# Side-chain swaps in a nanobody against a Cupriavidus isomerase

The starting design is a 124-residue nanobody modelled against a helical face of 5-carboxymethyl-2-hydroxymuconate isomerase from Cupriavidus. All structures and binding effects described here are computed rather than measured, and may be mistaken.

Target sequence: MPHLITETTRQLADRIDFAQVFAGVHRELAGHGYAQLADLKSRLLVAEVALTGDDPEAGFIVTHLVMTNARPEPVQAAMAAVVLAHTAAAVRQAAFAGNVQVCVLHRLAAQGTYGKTVVVSPGAA

Starting nanobody: DVQLVESGGGLVQPGGSLRLSCAYSGSTLGIIAMDWYRQAPGKERELVAGIGLLSTNYADSTNYADSVKGRFTISRDSAKNTVYLQMNSLKPEDTAVYYCNAVKVTLKGQYDYWGQGTQVTVSS

Numbering is sequential along each chain and follows no antibody scheme. The binder lies mainly along an alanine-rich target helix. From CDR1, I32 covers target A85, A88 and A89, while A33 rests against target R92 and D35 forms a salt bridge with it. From CDR2, L54 meets target A85, H86 and A89, and N57 hydrogen-bonds to target R27. Framework S61 touches target Q93. From CDR3, V105 lies against target L84, A85 and A88, and L107 against target A77, A80 and A81.

Each trial applies several swaps to the incumbent, the best binder so far.

## 1. D35T, S55T and N57Y

Binder D35 pairs with target R92 and N57 with target R27, while S55 has no stable partner. Put simply, the swaps are predicted to make the binder hold less tightly. Y57 lies against target A23 and R27 and gains a backbone hydrogen bond to Q20, but T55 only grazes target Q93, and T35 target R92. Losing the salt bridge probably outweighs the gains.

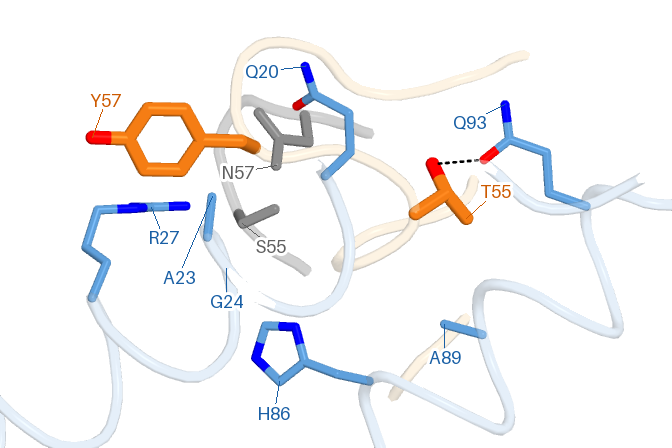
N57Y and S55T near target Q20, A23, R27 and Q93, with old side chains gray, new ones orange and target residues blue. Dashes in these pictures mark polar contacts in a single prediction; the text goes by what most predictions agree on, which may be fewer bonds.

## 2. M34I, L54Y and D112N

Binder L54 covers target A85, H86 and A89; M34 and D112 make no lasting contact. Should the binder carry these swaps, its affinity is expected to hold about steady. Y54 keeps the leucine's partners, I34 and N112 remain uninvolved, and binder V105 loses target A85. Position 54 appears to have room for a ring.

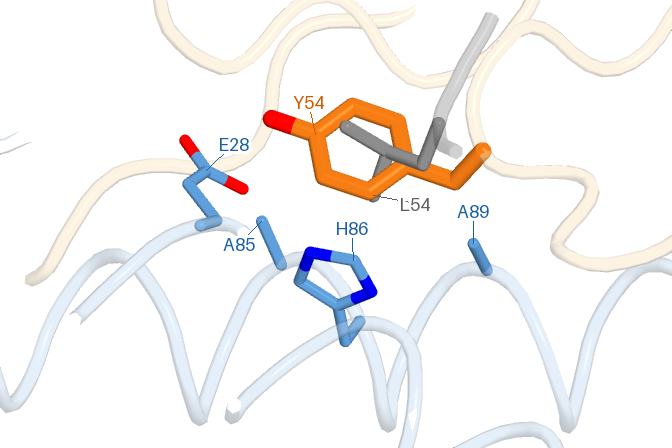
L54Y with target E28, A85, H86 and A89.

## 3. L29D, D35E and L107M

Binder L29 brushes target H32, D35 pairs with target R92, and L107 covers target A77, A80 and A81. The computed verdict on this variant is that little changes. E35 preserves the salt bridge, suggesting that charge matters more there than length. M107 retains target A80 and A81, while D29 approaches the like-charged target E28 without an evident net penalty.

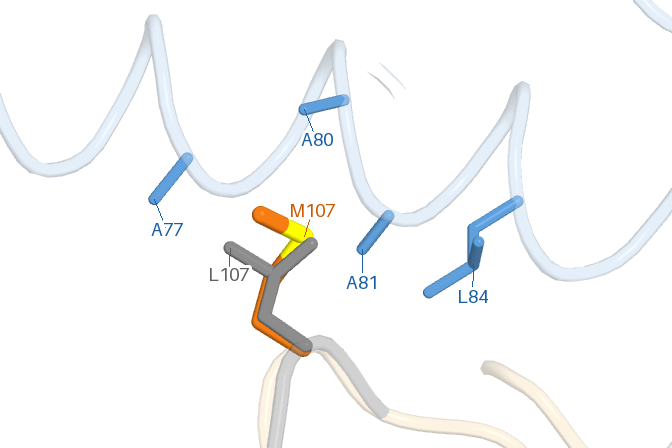
L107M with target A77, A80, A81 and L84.

## 4. L54R, K108R and Q110E

Of these binder residues only L54 engages the target, at A85, H86 and A89. The combination hurts predicted binding. R54 forms a salt bridge with target E28 and keeps A85 and H86 but gives up A89; R108 and E110 find no partner. An exposed ion pair may be poor compensation for placing charge on a largely nonpolar patch.

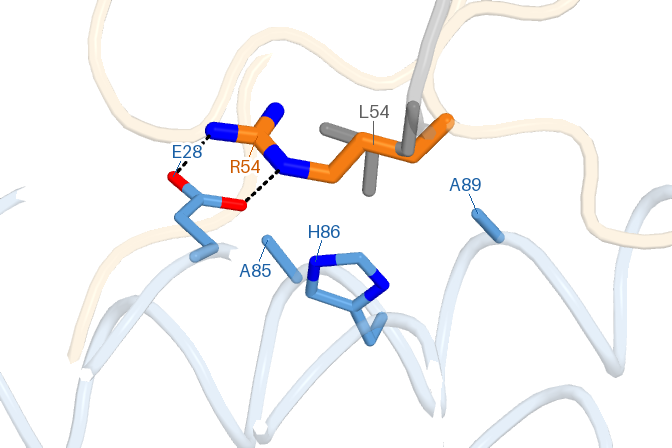
L54R with target E28, A85, H86 and A89.

## 5. L54T, N57Q and Y58S

In CDR2, L54 rests on the target helix, N57 bonds to target R27, and Y58 has no regular partner. With these swaps the modelled binder sticks less tightly. T54 merely skims target Q93, and neither Q57 nor S58 holds a contact. Threonine is probably too short to replace leucine's packing, and the lost hydrogen bond may add to the cost.

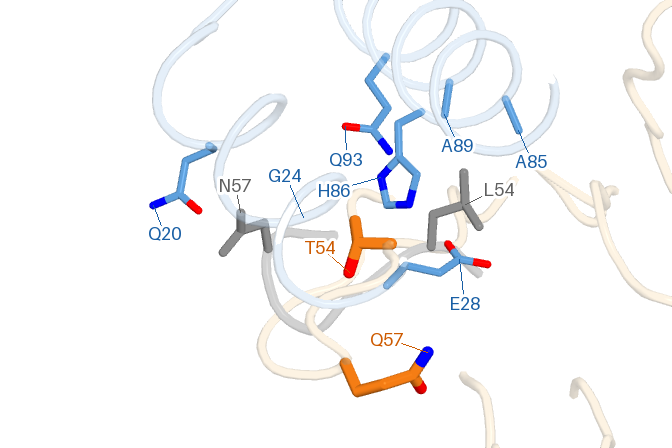
L54T and N57Q near target Q20, A85, H86, A89 and Q93.

## 6. N57W, Y58W and V105Y

Binder V105 sits against target L84, A85 and A88, and N57, beside the unengaged Y58, bonds to target R27. Should the binder take these aromatics, its predicted affinity falls sharply. No reliable pose emerges, so the new contacts are unknown. Tyrosine may overfill the valine's site, although the tryptophans could equally be responsible.

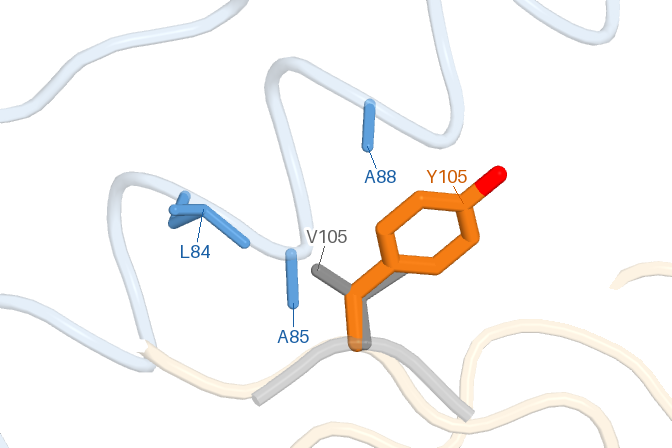
V105Y with target L84, A85 and A88.

## 7. I32L, D35T and L54I

Binder I32 and L54 share target A85 and A89, and D35 pairs with target R92. The predicted verdict is strongly detrimental. The binder cannot be placed with confidence. Threonine cannot supply the salt bridge, and because the decline exceeds that of trial 1, which also includes D35T, altered branching at 32 and 54 may matter too.

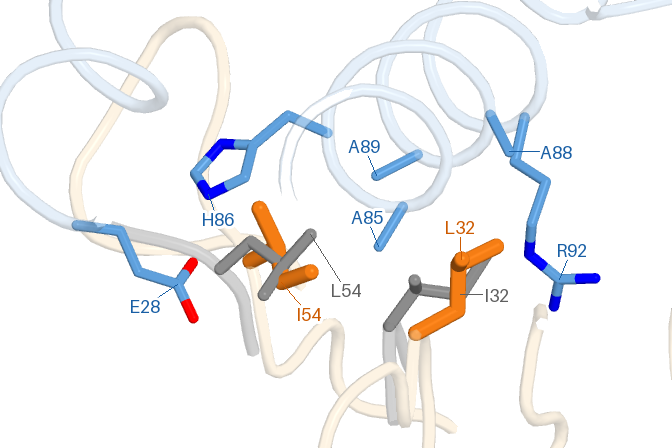
L54I and I32L near target A85, H86, A88, A89 and R92.

## 8. L29D, V103I and T106V

Binder L29, V103 and T106 lightly touch target H32, R92 and L84, respectively. These swaps leave predicted binding essentially unchanged. The longer I103 now rests against target R92, while D29 and V106 remain marginal. These peripheral positions seem to tolerate such changes without much reward.

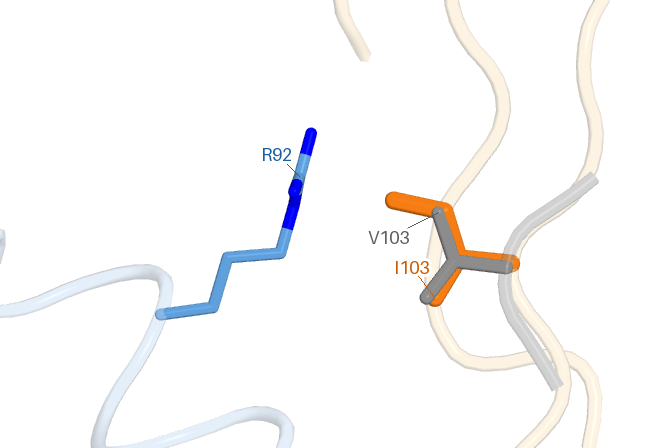
V103I with target R92.

## 9. I32L, D35L and L54S

Binder I32 and L54 together cover target A85, H86, A88 and A89, next to the bridge from D35 to target R92. In short, the swaps make the predicted grip far weaker. The pose is too uncertain to yield contacts. Removing the acid while shrinking residue 54 plausibly undermines both charge pairing and packing.

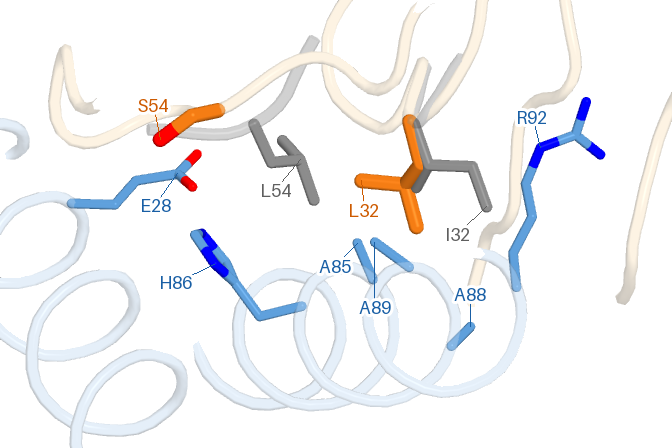
I32L and L54S laid onto the incumbent's pose, near target A85, H86, A88, A89 and R92.

## 10. L29F, T106F and L107I

Binder L29 and T106 graze target H32 and L84, respectively, and L107 covers target A77, A80 and A81. If the binder carries these swaps, its expected affinity drops steeply. There is no dependable pose to explain why. Bulky rings at the margin or branching near the backbone at 107 could disturb the fit.

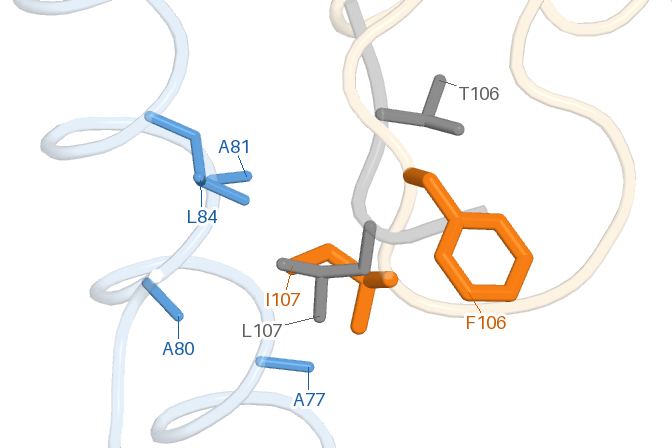
L107I and T106F with target A77, A80, A81 and L84.

## 11. L54Y, Y58D and L107F

Binder L54 meets target A85, H86 and A89, L107 meets target A77, A80 and A81, and Y58 is unengaged. The computed verdict is beneficial, and the variant becomes the incumbent.

Y54 keeps the leucine's partners, F107 lies on target A77 and A80, D58 makes no stable contact, and binder V105 loses target A88. Flat rings may suit the shallow surface that alanines present. Since L54Y belongs to a neutral set in trial 2, L107F or Y58D may matter more, but neither is isolated.

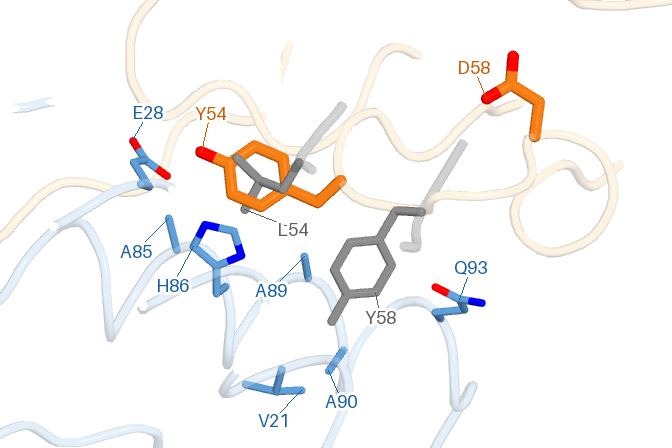
L54Y and Y58D near target V21, E28, A85, H86, A89 and Q93.

## 12. L29S, M34I and K108R

In the new incumbent, L29 rests against target H32, while M34 and K108 have no steady partners. The swaps help predicted binding, and all are carried forward. None of the new residues holds a target contact, so the contacts do not explain the gain. An effect on loop conformation is one possibility.

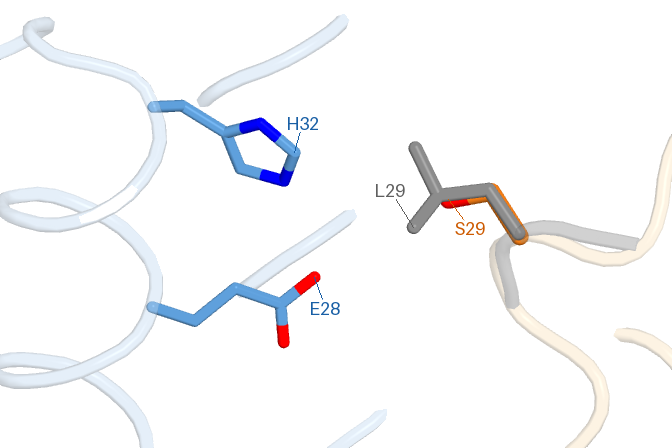
L29S with target E28 and H32.

## 13. G50Y, T56I and T106I

The incumbent's T56 hydrogen-bonds to target Q20; G50 skims target R92, and T106 target A81 and L84. Simply stated, the variant is predicted to bind less tightly. Y50 bonds to the backbone of target R92, but binder A33 loses that residue and I56 loses target Q20, while I106 stays peripheral. Removing the hydroxyl at 56 or crowding the arginine may account for the decline.

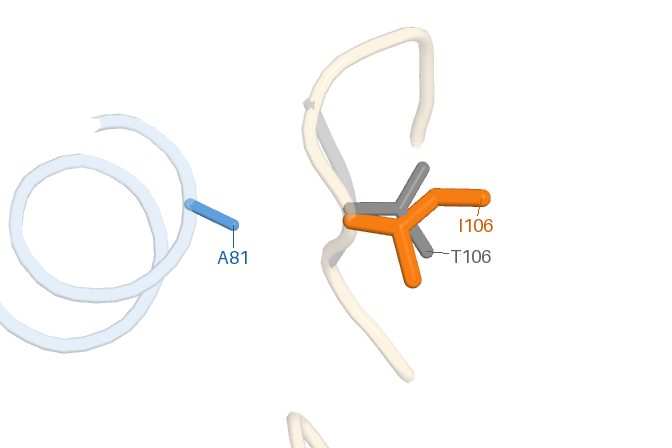
T106I with target A81.

## 14. V103H, T106R and F107V

Binder F107 covers target A77 and A80, while V103 brushes target R92 and T106 target A81 and L84. Should these swaps be made, computed affinity falls substantially. H103 loses contact, R106 only grazes target L84, and V107 meets target A77 and A81. Valine probably covers the helix less well than the ring, though its companions may contribute.

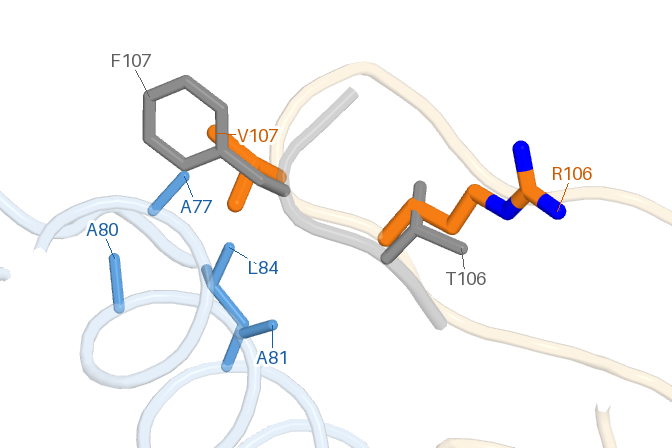
F107V and T106R with target A77, A80, A81 and L84.

## 15. D35P, T56V and T106F

Binder D35 and T56 make polar links to target R92 and Q20, respectively, and T106 lies loosely by target A81 and L84. The modelled verdict is severely detrimental. No trustworthy pose is found. Neither proline nor valine can reproduce those side-chain links, and proline may also distort the binder's backbone.

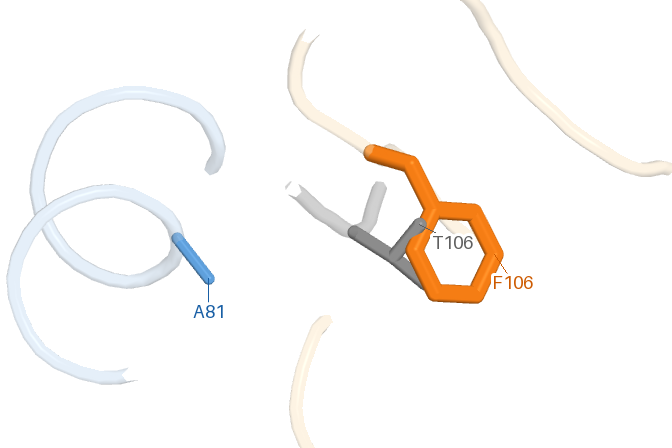
T106F laid onto the incumbent's pose, with target A81.

## 16. I32V, T56K and F107E

Binder I32 covers target A85, A88 and A89, T56 bonds to target Q20, and F107 covers target A77 and A80. Together the swaps harm predicted binding.

The binder adopts a different pose. V32 makes a backbone hydrogen bond to target Q93, and K56 lies along target D14 to D17, with bonds to the backbone of A13 and R15. E107 touches target A81 and V82 and makes a backbone hydrogen bond to E28, bringing like charges together. An acid may be ill suited to the alanine patch, and the new contacts apparently do not replace the old.

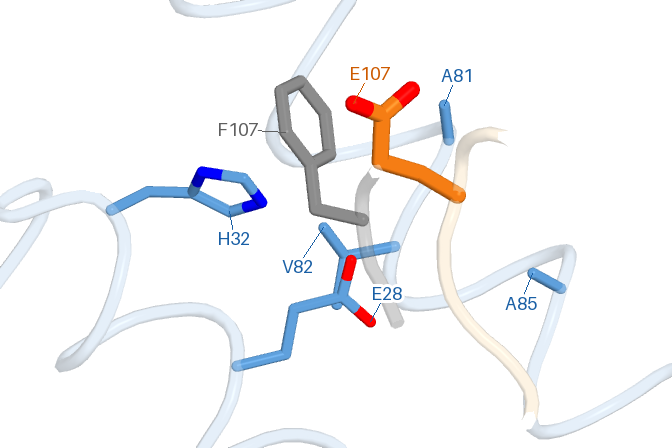
F107E with the old binder laid onto the new pose, near target E28, H32, A81, V82 and A85.

## 17. Y54I, T56S and V105L

Binder Y54 covers target A85, H86 and A89, T56 bonds to target Q20, and V105 meets target L84 and A85. Put simply, the swaps greatly loosen the predicted hold. I54 loses target A85, S56 loses the hydrogen bond, and L105 only skims the helix, although binder S61 regains target Q93. Several modest losses of fit probably accumulate.

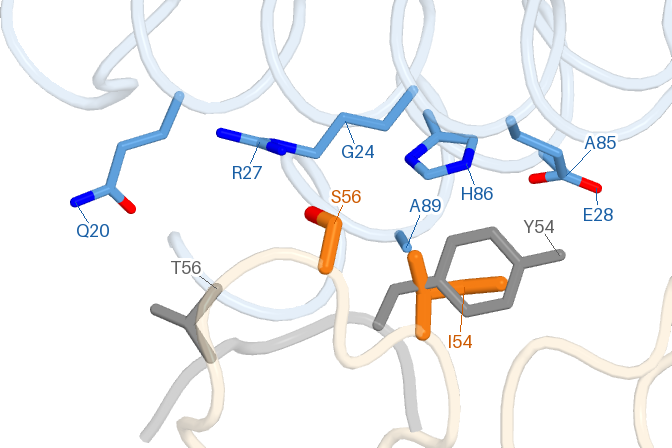
Y54I and T56S near target Q20, G24, A85, H86 and A89.

## The final design and what the target favors

The best design is the incumbent from trial 12, carrying L29S, M34I, L54Y, Y58D, L107F and K108R. It is predicted to bind far better than the start, and its interface is modelled with confidence.

Final nanobody: DVQLVESGGGLVQPGGSLRLSCAYSGSTSGIIAIDWYRQAPGKERELVAGIGLYSTNDADSTNYADSVKGRFTISRDSAKNTVYLQMNSLKPEDTAVYYCNAVKVTFRGQYDYWGQGTQVTVSS

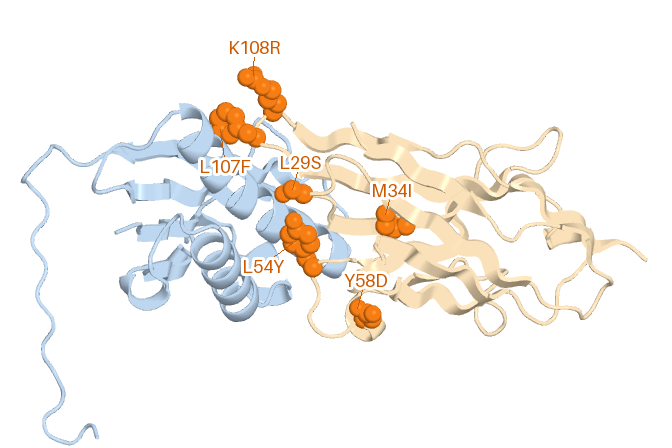
The final complex, with the target pale blue, the binder pale orange and side chains that differ from the start as orange spheres.

Because the swaps come in groups, preferences at single positions are inferences. The predictions favor close, largely nonpolar coverage of the target helix: binder isoleucine 32 over target A85, A88 and A89; tyrosine or leucine at 54 over target A85, H86 and A89; a compact valine at 105 against target L84 and A85; and phenylalanine at 107 over target A77 and A80, with leucine or methionine also serviceable. They also favor an acid at binder position 35 for target R92, with the small A33 alongside, and threonine at 56 for target Q20.

The predictions disfavor variants that remove those polar links, enlarge binder residue 105, reshape residue 32, or put charged, small or beta-branched side chains at 54 or 107. Across these trials, a new hydrogen bond or salt bridge does not make up for disturbing the established interface.